# Shaping an antibody interface on adenosylcobinamide kinase

The target is adenosylcobinamide kinase from Eubacteriales, an enzyme of cobalamin biosynthesis. The binder, an antibody Fv, sits on a short helix and the loops beside it.

Target sequence: MTLIIGGRAQGKRAYALSQTGLGAAHICDGGVCPFNAAFDQPILARLHLLVRRLMQVGQDARQIILNGAAAHPDLTIICDEVGCGVVPVDAFERAWREQVGRICCALAEQSARVVRVYAGIPTILKDA

Starting binder: VH: QVQLVQSGAEVRKPGASVTVSCKTSGYISSSDWIVWVRQAPGQGLEWMGVINFLNGTKYFAQKFKGRVTLTRDTSTSTVFMELSSLRSDDTAIYYCARRVYYLLPGGVPRNRLFWGQGTLVTVSS VL: DIVMTQSPLSLPVTPGEAASISCRSSQSLVDAPDVNSLDWYLQKPGQSPQLLIYLASKRDTGVPHRFSGSGSGTEFTLKISRVEAEDVGVYYCMQSYALLTFGQGTKVEIK

Modelled complex:
């Protein structure tokens, strides 16, 4: 499994496509995909938004995502780093940021490769 | 400064196999993919498959699955395409192309093909 | 597989005339807002294909401004505002939304 992290618009999607040789057709978008289809493609993008959507409907985002990732050992996951900037006043927003951070740490532990992309430049954080 | 050099023309009989080589120059990364495309006489371009140069990951067009084998030799910077069970309608020019990925402003992904010179394969009895 | 359909397949033109080539995909090629995974190639006689237009509308470096691309989703057009003798060859659209597929090609000839 490969985990790709970084800020918004840093080139994570382009990096994922360059490494997998796949196209936009092979990406599930965590911001809009049906929950039951989130793991049906080789690439799961915008994991931070999938986490948000699962939390909004009261489901266990951590368990669902970690179980889905464990069932798909060749999955490439793309997630924004959402813990930067001003701390939100809203309790849900704080819980969401914390949950994304915890899920990404757990995914990184399971991943053979972890890459951070900044300004289009990938930095390999873990490579088994 | 993309340099792809393909092996020379080949003649084969029906039922045989043929291998076309494609040598690339310059730095090779995990983003380097070699695409194979053919063009029968008077016909259009037809994608056959693609291979990642470093890790060997492969995808094939449905039409060619089972007949096309893609391999690579990282020590010589060369990719090989083998087409088996040749028929006369496999007579074509076979191209390799390097697929290069770019990041445009605003994080917009792009890729581009840099083509080899082509290799004529003639299948006749 | 995504099917790419070009029209016309043959396009005889008089030098200085405008030319228009259409390309239709069997499904949307929208990668992101205002981003379509559709390229145009020209193959001149005896040569390998060369890129003209990428992402539906962007000219490659060194491509004359008489070439322009437009369209989104499933419908795309390549236009040549004033055809020159050097523009003869076969024009292909190519999608990279799901692996790769080419259109059938449009042969442009001087009549």

All structures and binding outcomes here are computed, and none has been tested by experiment. The prefixes H: and L: mark the binder's heavy and light chains, each numbered sequentially, and unprefixed residues belong to the target.

At the start, the heavy chain covers much of the helix from R13 to T20. H:W33, H:Y59 and H:R99 hydrogen-bond to the backbone of S18, T20 and G21, respectively. The light chain reaches R13 and the loop from A24 to H26. Each candidate is made from, and compared with, the best design so far, called the template.

## Candidate 1: L:S37Y/L:L99F

L:S37, in CDR-L1, has no lasting contact with the target, while L:L99, in CDR-L3, rests on H26. With these edits, the predicted affinity rises.

L:Y37 now reaches A24, and L:F99 lies against both L22 and H26. The larger rings probably cover loop surface that the smaller side chains left exposed, though their contributions cannot be separated. This candidate becomes the template.

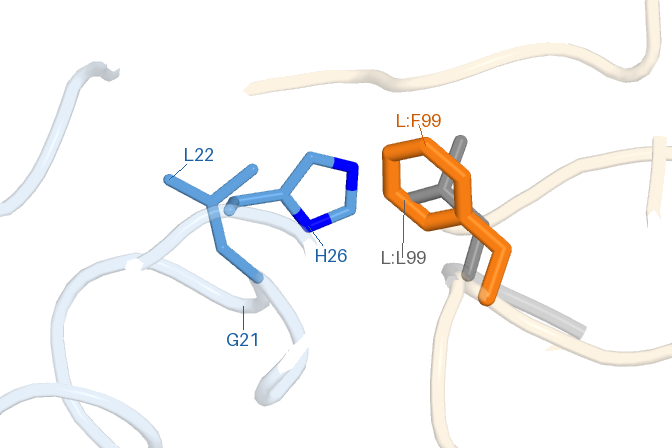
L:L99F is shown near G21, L22 and H26, with the old side chain gray, the new one orange and target residues blue. These views use one predicted model apiece and draw its polar contacts as dashes; the text follows the consensus of the predictions, so the two can differ.

## Candidate 2: H:S30T/L:V30L

H:S30, in CDR-H1, hydrogen-bonds to Q19, and L:V30 makes no regular contact. The variant is predicted to bind about as well as the template.

Threonine keeps a hydroxyl and the bond to Q19, while L:L30 still does not engage the target. The interface chemistry hardly changes, and the template stays.

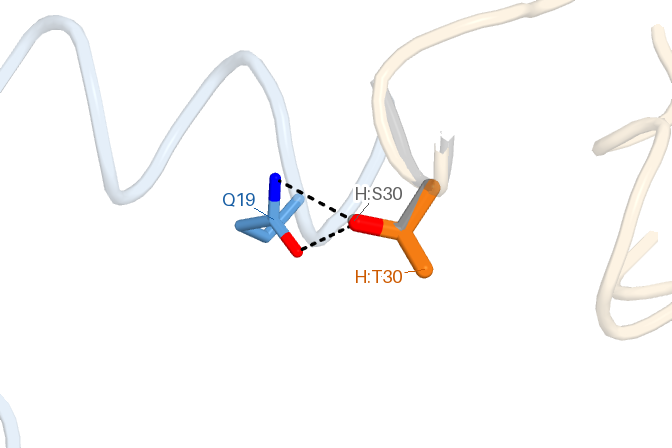
H:S30T is shown beside Q19.

## Candidate 3: H:Y59M/L:D31S

H:Y59, in CDR-H2, bonds to the T20 backbone and lies over G21 and L22. L:D31 forms a salt bridge with R13 and touches A24. In the prediction, this pair of edits falls far short of the template.

The model cannot place the variant reliably, so its contacts are unknown. Methionine lacks tyrosine's ring and hydroxyl, and serine lacks aspartate's charge, so either edit could remove an anchor.

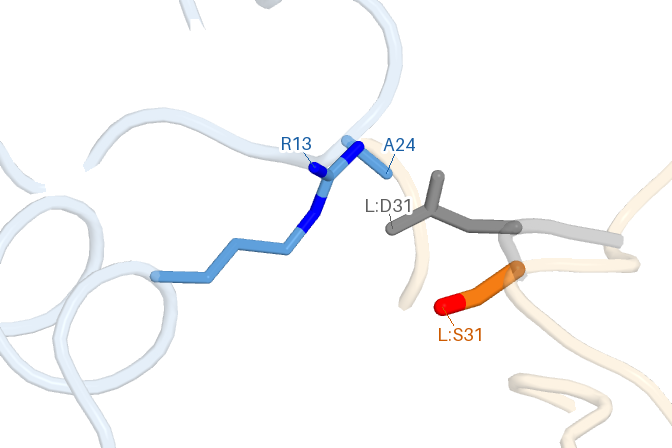
L:D31S is shown near R13 and A24, with the variant overlaid on the template's pose.

## Candidate 4: H:S30R/H:S31P/H:Y59K/L:S96A

H:S30 and H:S31 both hydrogen-bond to Q19. H:Y59 spans T20 to L22, and L:S96 only grazes G23. Predicted binding is much weaker than the template's.

H:P31 touches Q19 but has no hydroxyl to offer it, and H:R30, H:K59 and L:A96 find no stable partners. Losing the Q19 bonds together with the tyrosine's contacts plausibly explains the drop.

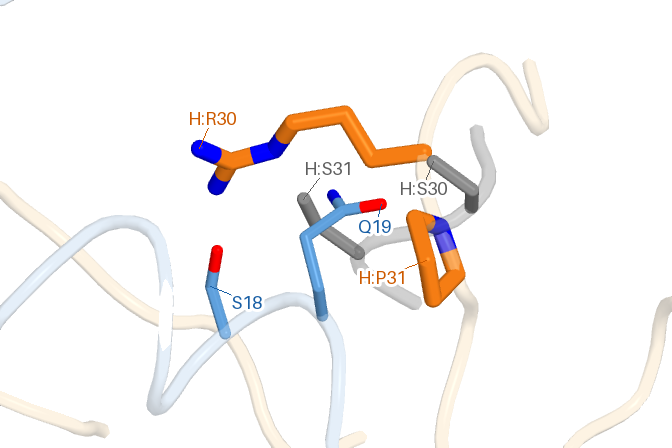
H:S31P and H:S30R are shown beside S18 and Q19.

## Candidate 5: H:S30T/H:L103V/L:A32S/L:P33E

H:S30 bonds to Q19, and H:L103, in CDR-H3, contacts G11 and G120. L:A32 and L:P33 have no steady partners. With this set, the computed affinity rises.

L:S32 now rests against D29 and hydrogen-bonds to it, while L:E33 lies along R13 and forms a salt bridge. H:T30 retains Q19 and H:V103 retains G11, although the G120 contact and L:D31's contact with A24 disappear. The new polar pairs are the likeliest source of the gain, since the threonine made little difference in candidate 2. All four edits enter the template.

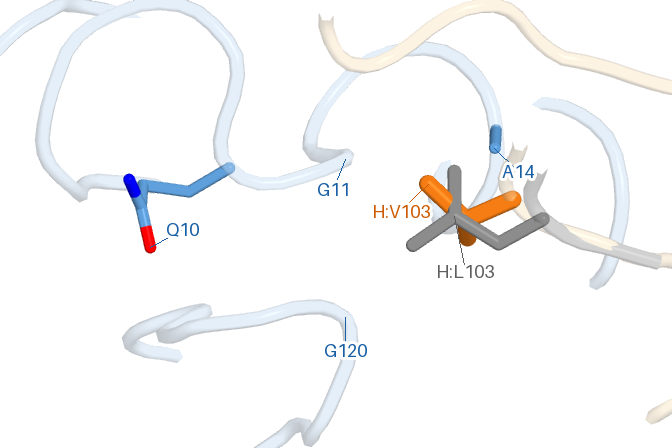
H:L103V is shown among Q10, G11, A14 and G120.

## Candidate 6: H:T30A/H:P109A/L:S32L/L:Y97L

H:T30 bonds to Q19 and L:S32 to D29. H:P109 sits on A14 and L17, while L:Y97 lies against A24 and A25 and pairs with their backbone. The modelled interface binds far worse.

H:A30 and L:L32 lose the hydroxyl bonds, H:A109 no longer reaches L17, and L:E33 packs less closely on R13. L:L97 preserves the backbone pairing, and H:R99 gains packing on G21. Several small losses probably add up, including leucine's poor match to the charged D29.

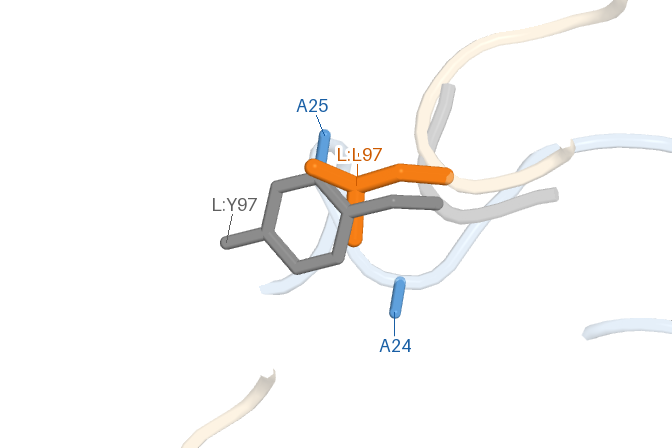
L:Y97L is shown against A24 and A25.

## Candidate 7: H:W33Y/H:Y59F/H:Y101R/H:P109I

H:W33 bonds to the S18 backbone and covers T20 and G21, next to H:Y59 on T20 to L22. H:Y101 rests on L17 and S18, and H:P109 on A14 and L17. These substitutions are predicted to underperform the template by a wide margin.

H:Y33 bonds instead to the backbone of Q19 and G21, and H:F59 keeps only L22. H:R101 trades packing for bonds to the backbone of L17 and L22, while H:I109 retains the proline's partners. L:S32 and L:E33 also lose packing. The new hydrogen bonds apparently cannot replace the original aromatic fit.

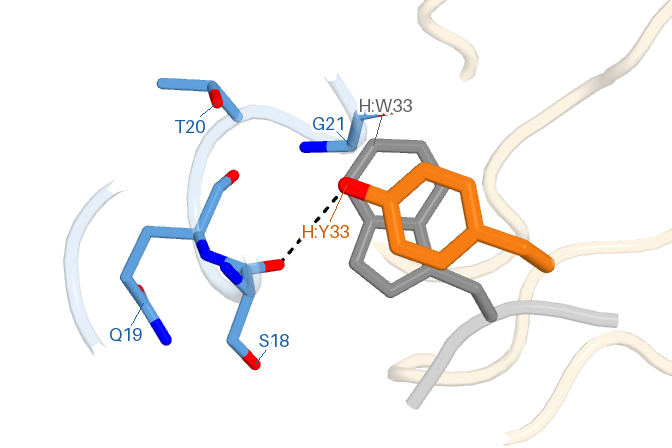
H:W33Y is shown alongside S18, Q19, T20 and G21.

## Candidate 8: H:Y101Q/L:F99A

H:Y101 covers L17 and S18, and L:F99 covers L22 and H26. Binding of this variant is computed to be weaker than the template's.

H:Q101 bonds to the A14 backbone and touches A14 and S18, but leaves L17. L:A99 is too short to hold either former partner. Each edit takes a ring away from a target leucine, so lost hydrophobic contact is a reasonable explanation.

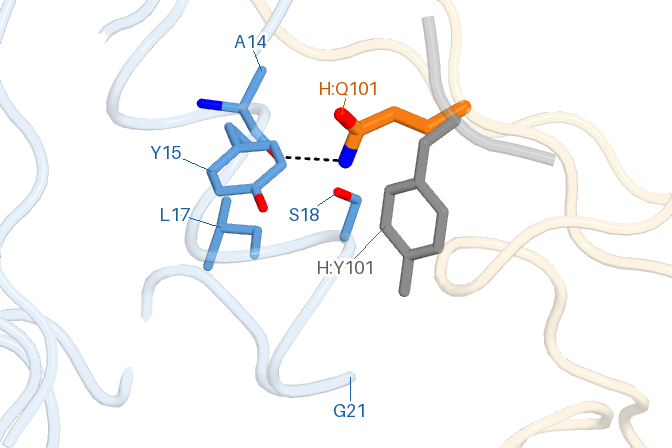
H:Y101Q is shown near A14, Y15, L17, S18 and G21.

## Candidate 9: H:T30S/H:P109L/L:E33P/L:Y37S

H:T30 bonds to Q19, H:P109 touches A14 and L17, L:E33 pairs with R13, and L:Y37 rests on A24. With these edits, the predicted affinity falls.

H:S30 and H:L109 keep their positions' contacts, but L:P33 and L:S37 disengage. L:S32 also loses D29, and H:Y101 loses L17. L:D31 gains a backbone hydrogen bond involving R13 and a contact with A24, which seem insufficient to offset the loosening of CDR-L1.

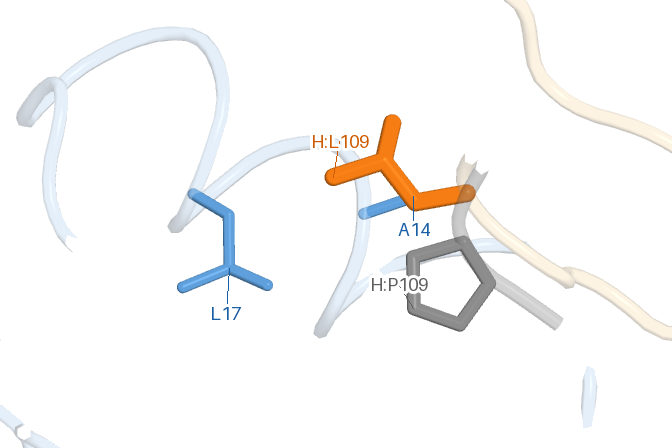
H:P109L is shown against A14 and L17.

## Candidate 10: H:G106F/H:G107L/H:P109Y/L:D31I

H:G106 brushes A9, H:G107 forms a backbone hydrogen bond with it, and H:P109 contacts A14 and L17. L:D31 pairs with R13. The variant is expected to bind far worse.

H:F106 finds no partner, H:L107 exchanges the backbone bond for packing on A9 to G11, and H:Y109 stays on the helix. L:I31 touches A24 but cannot form a salt bridge. L:S32 loses D29, and L:E33 loses its packing on R13. The weakened polar network is a likely cause, though added bulk in CDR-H3 may contribute.

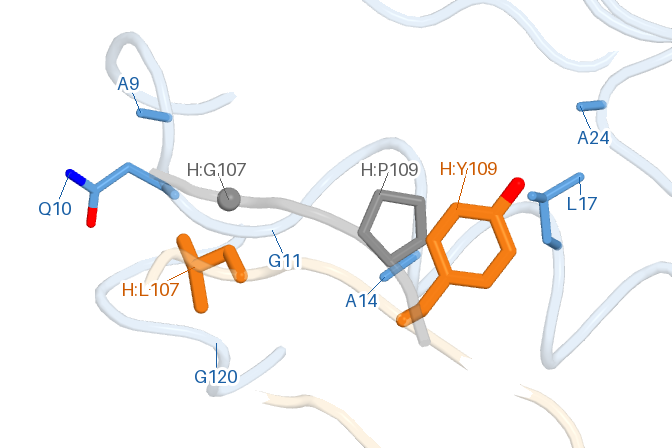
H:P109Y and H:G107L are shown with A9, Q10, G11, A14, L17, A24 and G120.

## Candidate 11: H:T30S/H:P109L/H:R110H/L:E33P

H:T30 bonds to Q19, H:P109 lies on A14 and L17, and L:E33 pairs with R13. H:R110 has no persistent contact. This set is predicted to underperform the template.

H:S30 and H:L109 retain their partners, H:H110 makes none, and L:D31 picks up A24. As in candidate 9, the L:E33 salt bridge goes, along with L:S32's hold on D29 and H:Y101's on L17. L:Y37 is still present here, which suggests that the edits shared by both candidates are costly in themselves.

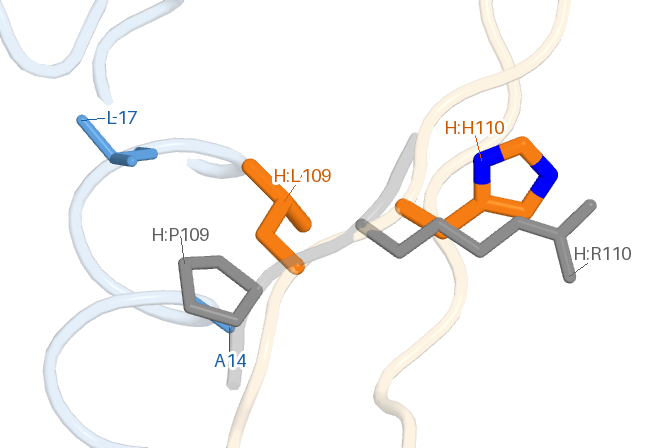
H:P109L and H:R110H are shown near A14 and L17.

## Candidate 12: L:S32D/L:Y97I

L:S32 hydrogen-bonds to D29, and L:Y97 lies along A24 and A25. Predicted binding is weaker than the template's.

L:I97 keeps both the packing and the backbone bonds. L:D32, however, puts a negative charge beside D29 in place of a hydrogen-bond donor. Repulsion is the simplest explanation, although a cost from losing the tyrosine cannot be excluded.

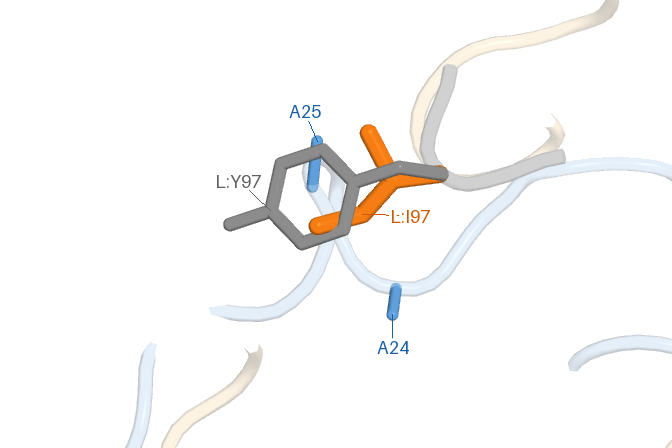
L:Y97I is shown against A24 and A25.

## Candidate 13: H:S31G/H:Y101L/L:E33D/L:Y97R

H:S31 bonds to S18 and Q19, H:Y101 covers L17 and S18, L:E33 pairs with R13, and L:Y97 contacts A24 and A25. With these edits, the modelled affinity falls.

H:G31 loses its hydrogen bonds, and the shorter L:D33 scarcely reaches R13. H:L101 packs against A14, L17 and S18, L:R97 keeps the tyrosine's contacts, and H:R99 gains packing on G21. With packing largely preserved, the missing polar interactions are the more likely cause.

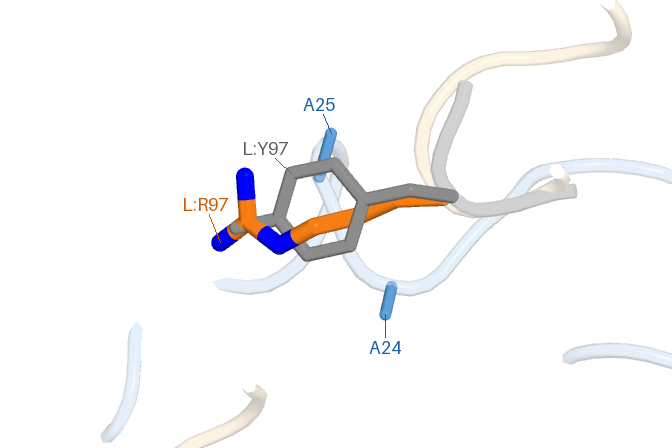
L:Y97R is shown against A24 and A25.

## Candidate 14: H:Y101F/H:G107L/H:P109L/L:E33D

H:Y101 and H:P109 share the helix face around L17, H:G107 bonds to the A9 backbone, and L:E33 pairs with R13. This variant is predicted to bind far worse.

H:F101 keeps only S18, H:L107 leaves A9 for Q10 and G11, and H:L109 stays on A14 and L17. L:D33 holds the salt bridge without packing on R13, which L:D31 now does, and L:S32 loses D29. These scattered changes suggest a poorer overall fit but single out no edit.

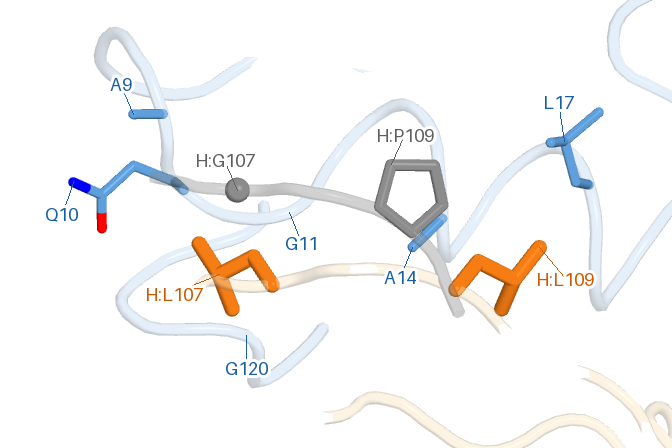
H:G107L and H:P109L are shown with A9, Q10, G11, A14, L17 and G120.

## Candidate 15: H:G107M/L:S96N

H:G107 bonds to the A9 backbone, and L:S96 lies just within reach of G23. In the prediction, this pair roughly matches the template.

L:N96 remains marginal, and H:M107 has no lasting contact. H:P109 leaves the helix, H:Y101 shifts from L17 to A14 and Y15, and H:R99 settles against G21. CDR-H3 appears able to rearrange at little net cost, so the A9 bond seems dispensable. The template stays.

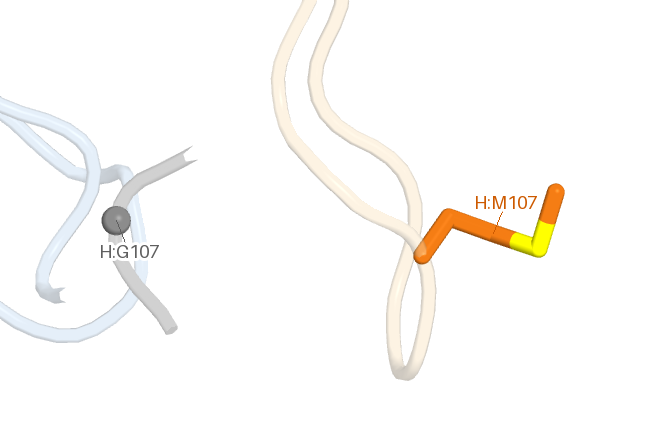
H:G107M is shown with the template overlaid on the variant's pose and no target residue close enough to draw.

## Candidate 16: H:Y101K/L:E33D

H:Y101 rests on L17 and S18, while L:E33 lies along R13 and pairs with its charge. Computed binding is far weaker than the template's.

H:K101 touches S18 and bonds to the L22 backbone but gives up L17, as does H:P109. L:D33 keeps the salt bridge without the packing, and L:S32 packs less closely on D29. A charged, flexible lysine probably suits this partly hydrophobic helix face poorly, and the shorter acid may add to the loss.

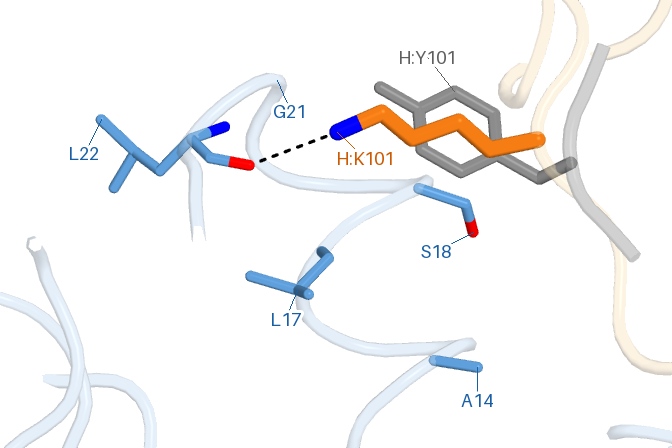
H:Y101K is shown near A14, L17, S18, G21 and L22.

## The resulting design

Candidate 5 is the best overall. It carries H:S30T/H:L103V/L:A32S/L:P33E/L:S37Y/L:L99F, has a confidently modelled interface and is predicted to bind far better than the starting design.

Final binder: VH: QVQLVQSGAEVRKPGASVTVSCKTSGYISTSDWIVWVRQAPGQGLEWMGVINFLNGTKYFAQKFKGRVTLTRDTSTSTVFMELSSLRSDDTAIYYCARRVYYVLPGGVPRNRLFWGQGTLVTVSS VL: DIVMTQSPLSLPVTPGEAASISCRSSQSLVDSEDVNYLDWYLQKPGQSPQLLIYLASKRDTGVPHRFSGSGSGTEFTLKISRVEAEDVGVYYCMQSYAFLTFGQGTKVEIK

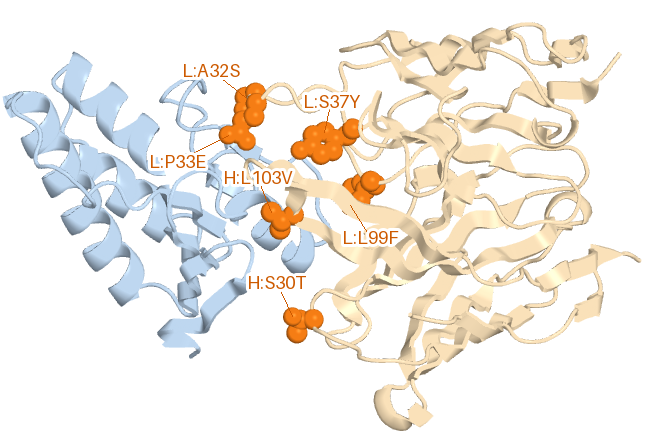
The whole final complex is shown with the target pale blue, the binder pale orange and the side chains that differ from the start as orange spheres.

## What this target wants from a binder

Because edits came in groups, these preferences are inferred from patterns across candidates. The predictions favor a polar CDR-L1, with acidic L:D31 and L:E33 facing R13 and the small hydroxyl of L:S32 facing D29. Glutamate appears better than aspartate at L:33, probably because it can lie along the arginine as well as pair with it. Serine or threonine at H:30 and serine at H:31 suit Q19 and S18.

From L17 to H26, the predictions favor aromatic cover from H:W33, H:Y59, H:Y101, L:Y37 and L:F99, with H:R99 bonding to the G21 backbone. Every candidate that replaces H:Y59 or H:Y101 fares worse. L:Y97 and H:P109 are also best kept, even though other side chains can reproduce their contacts.

The changes to avoid, on these predictions, are an acid or a hydrophobe facing D29, loss of negative charge near R13, removal of the hydroxyls near Q19, and charged or tiny replacements for the aromatic residues.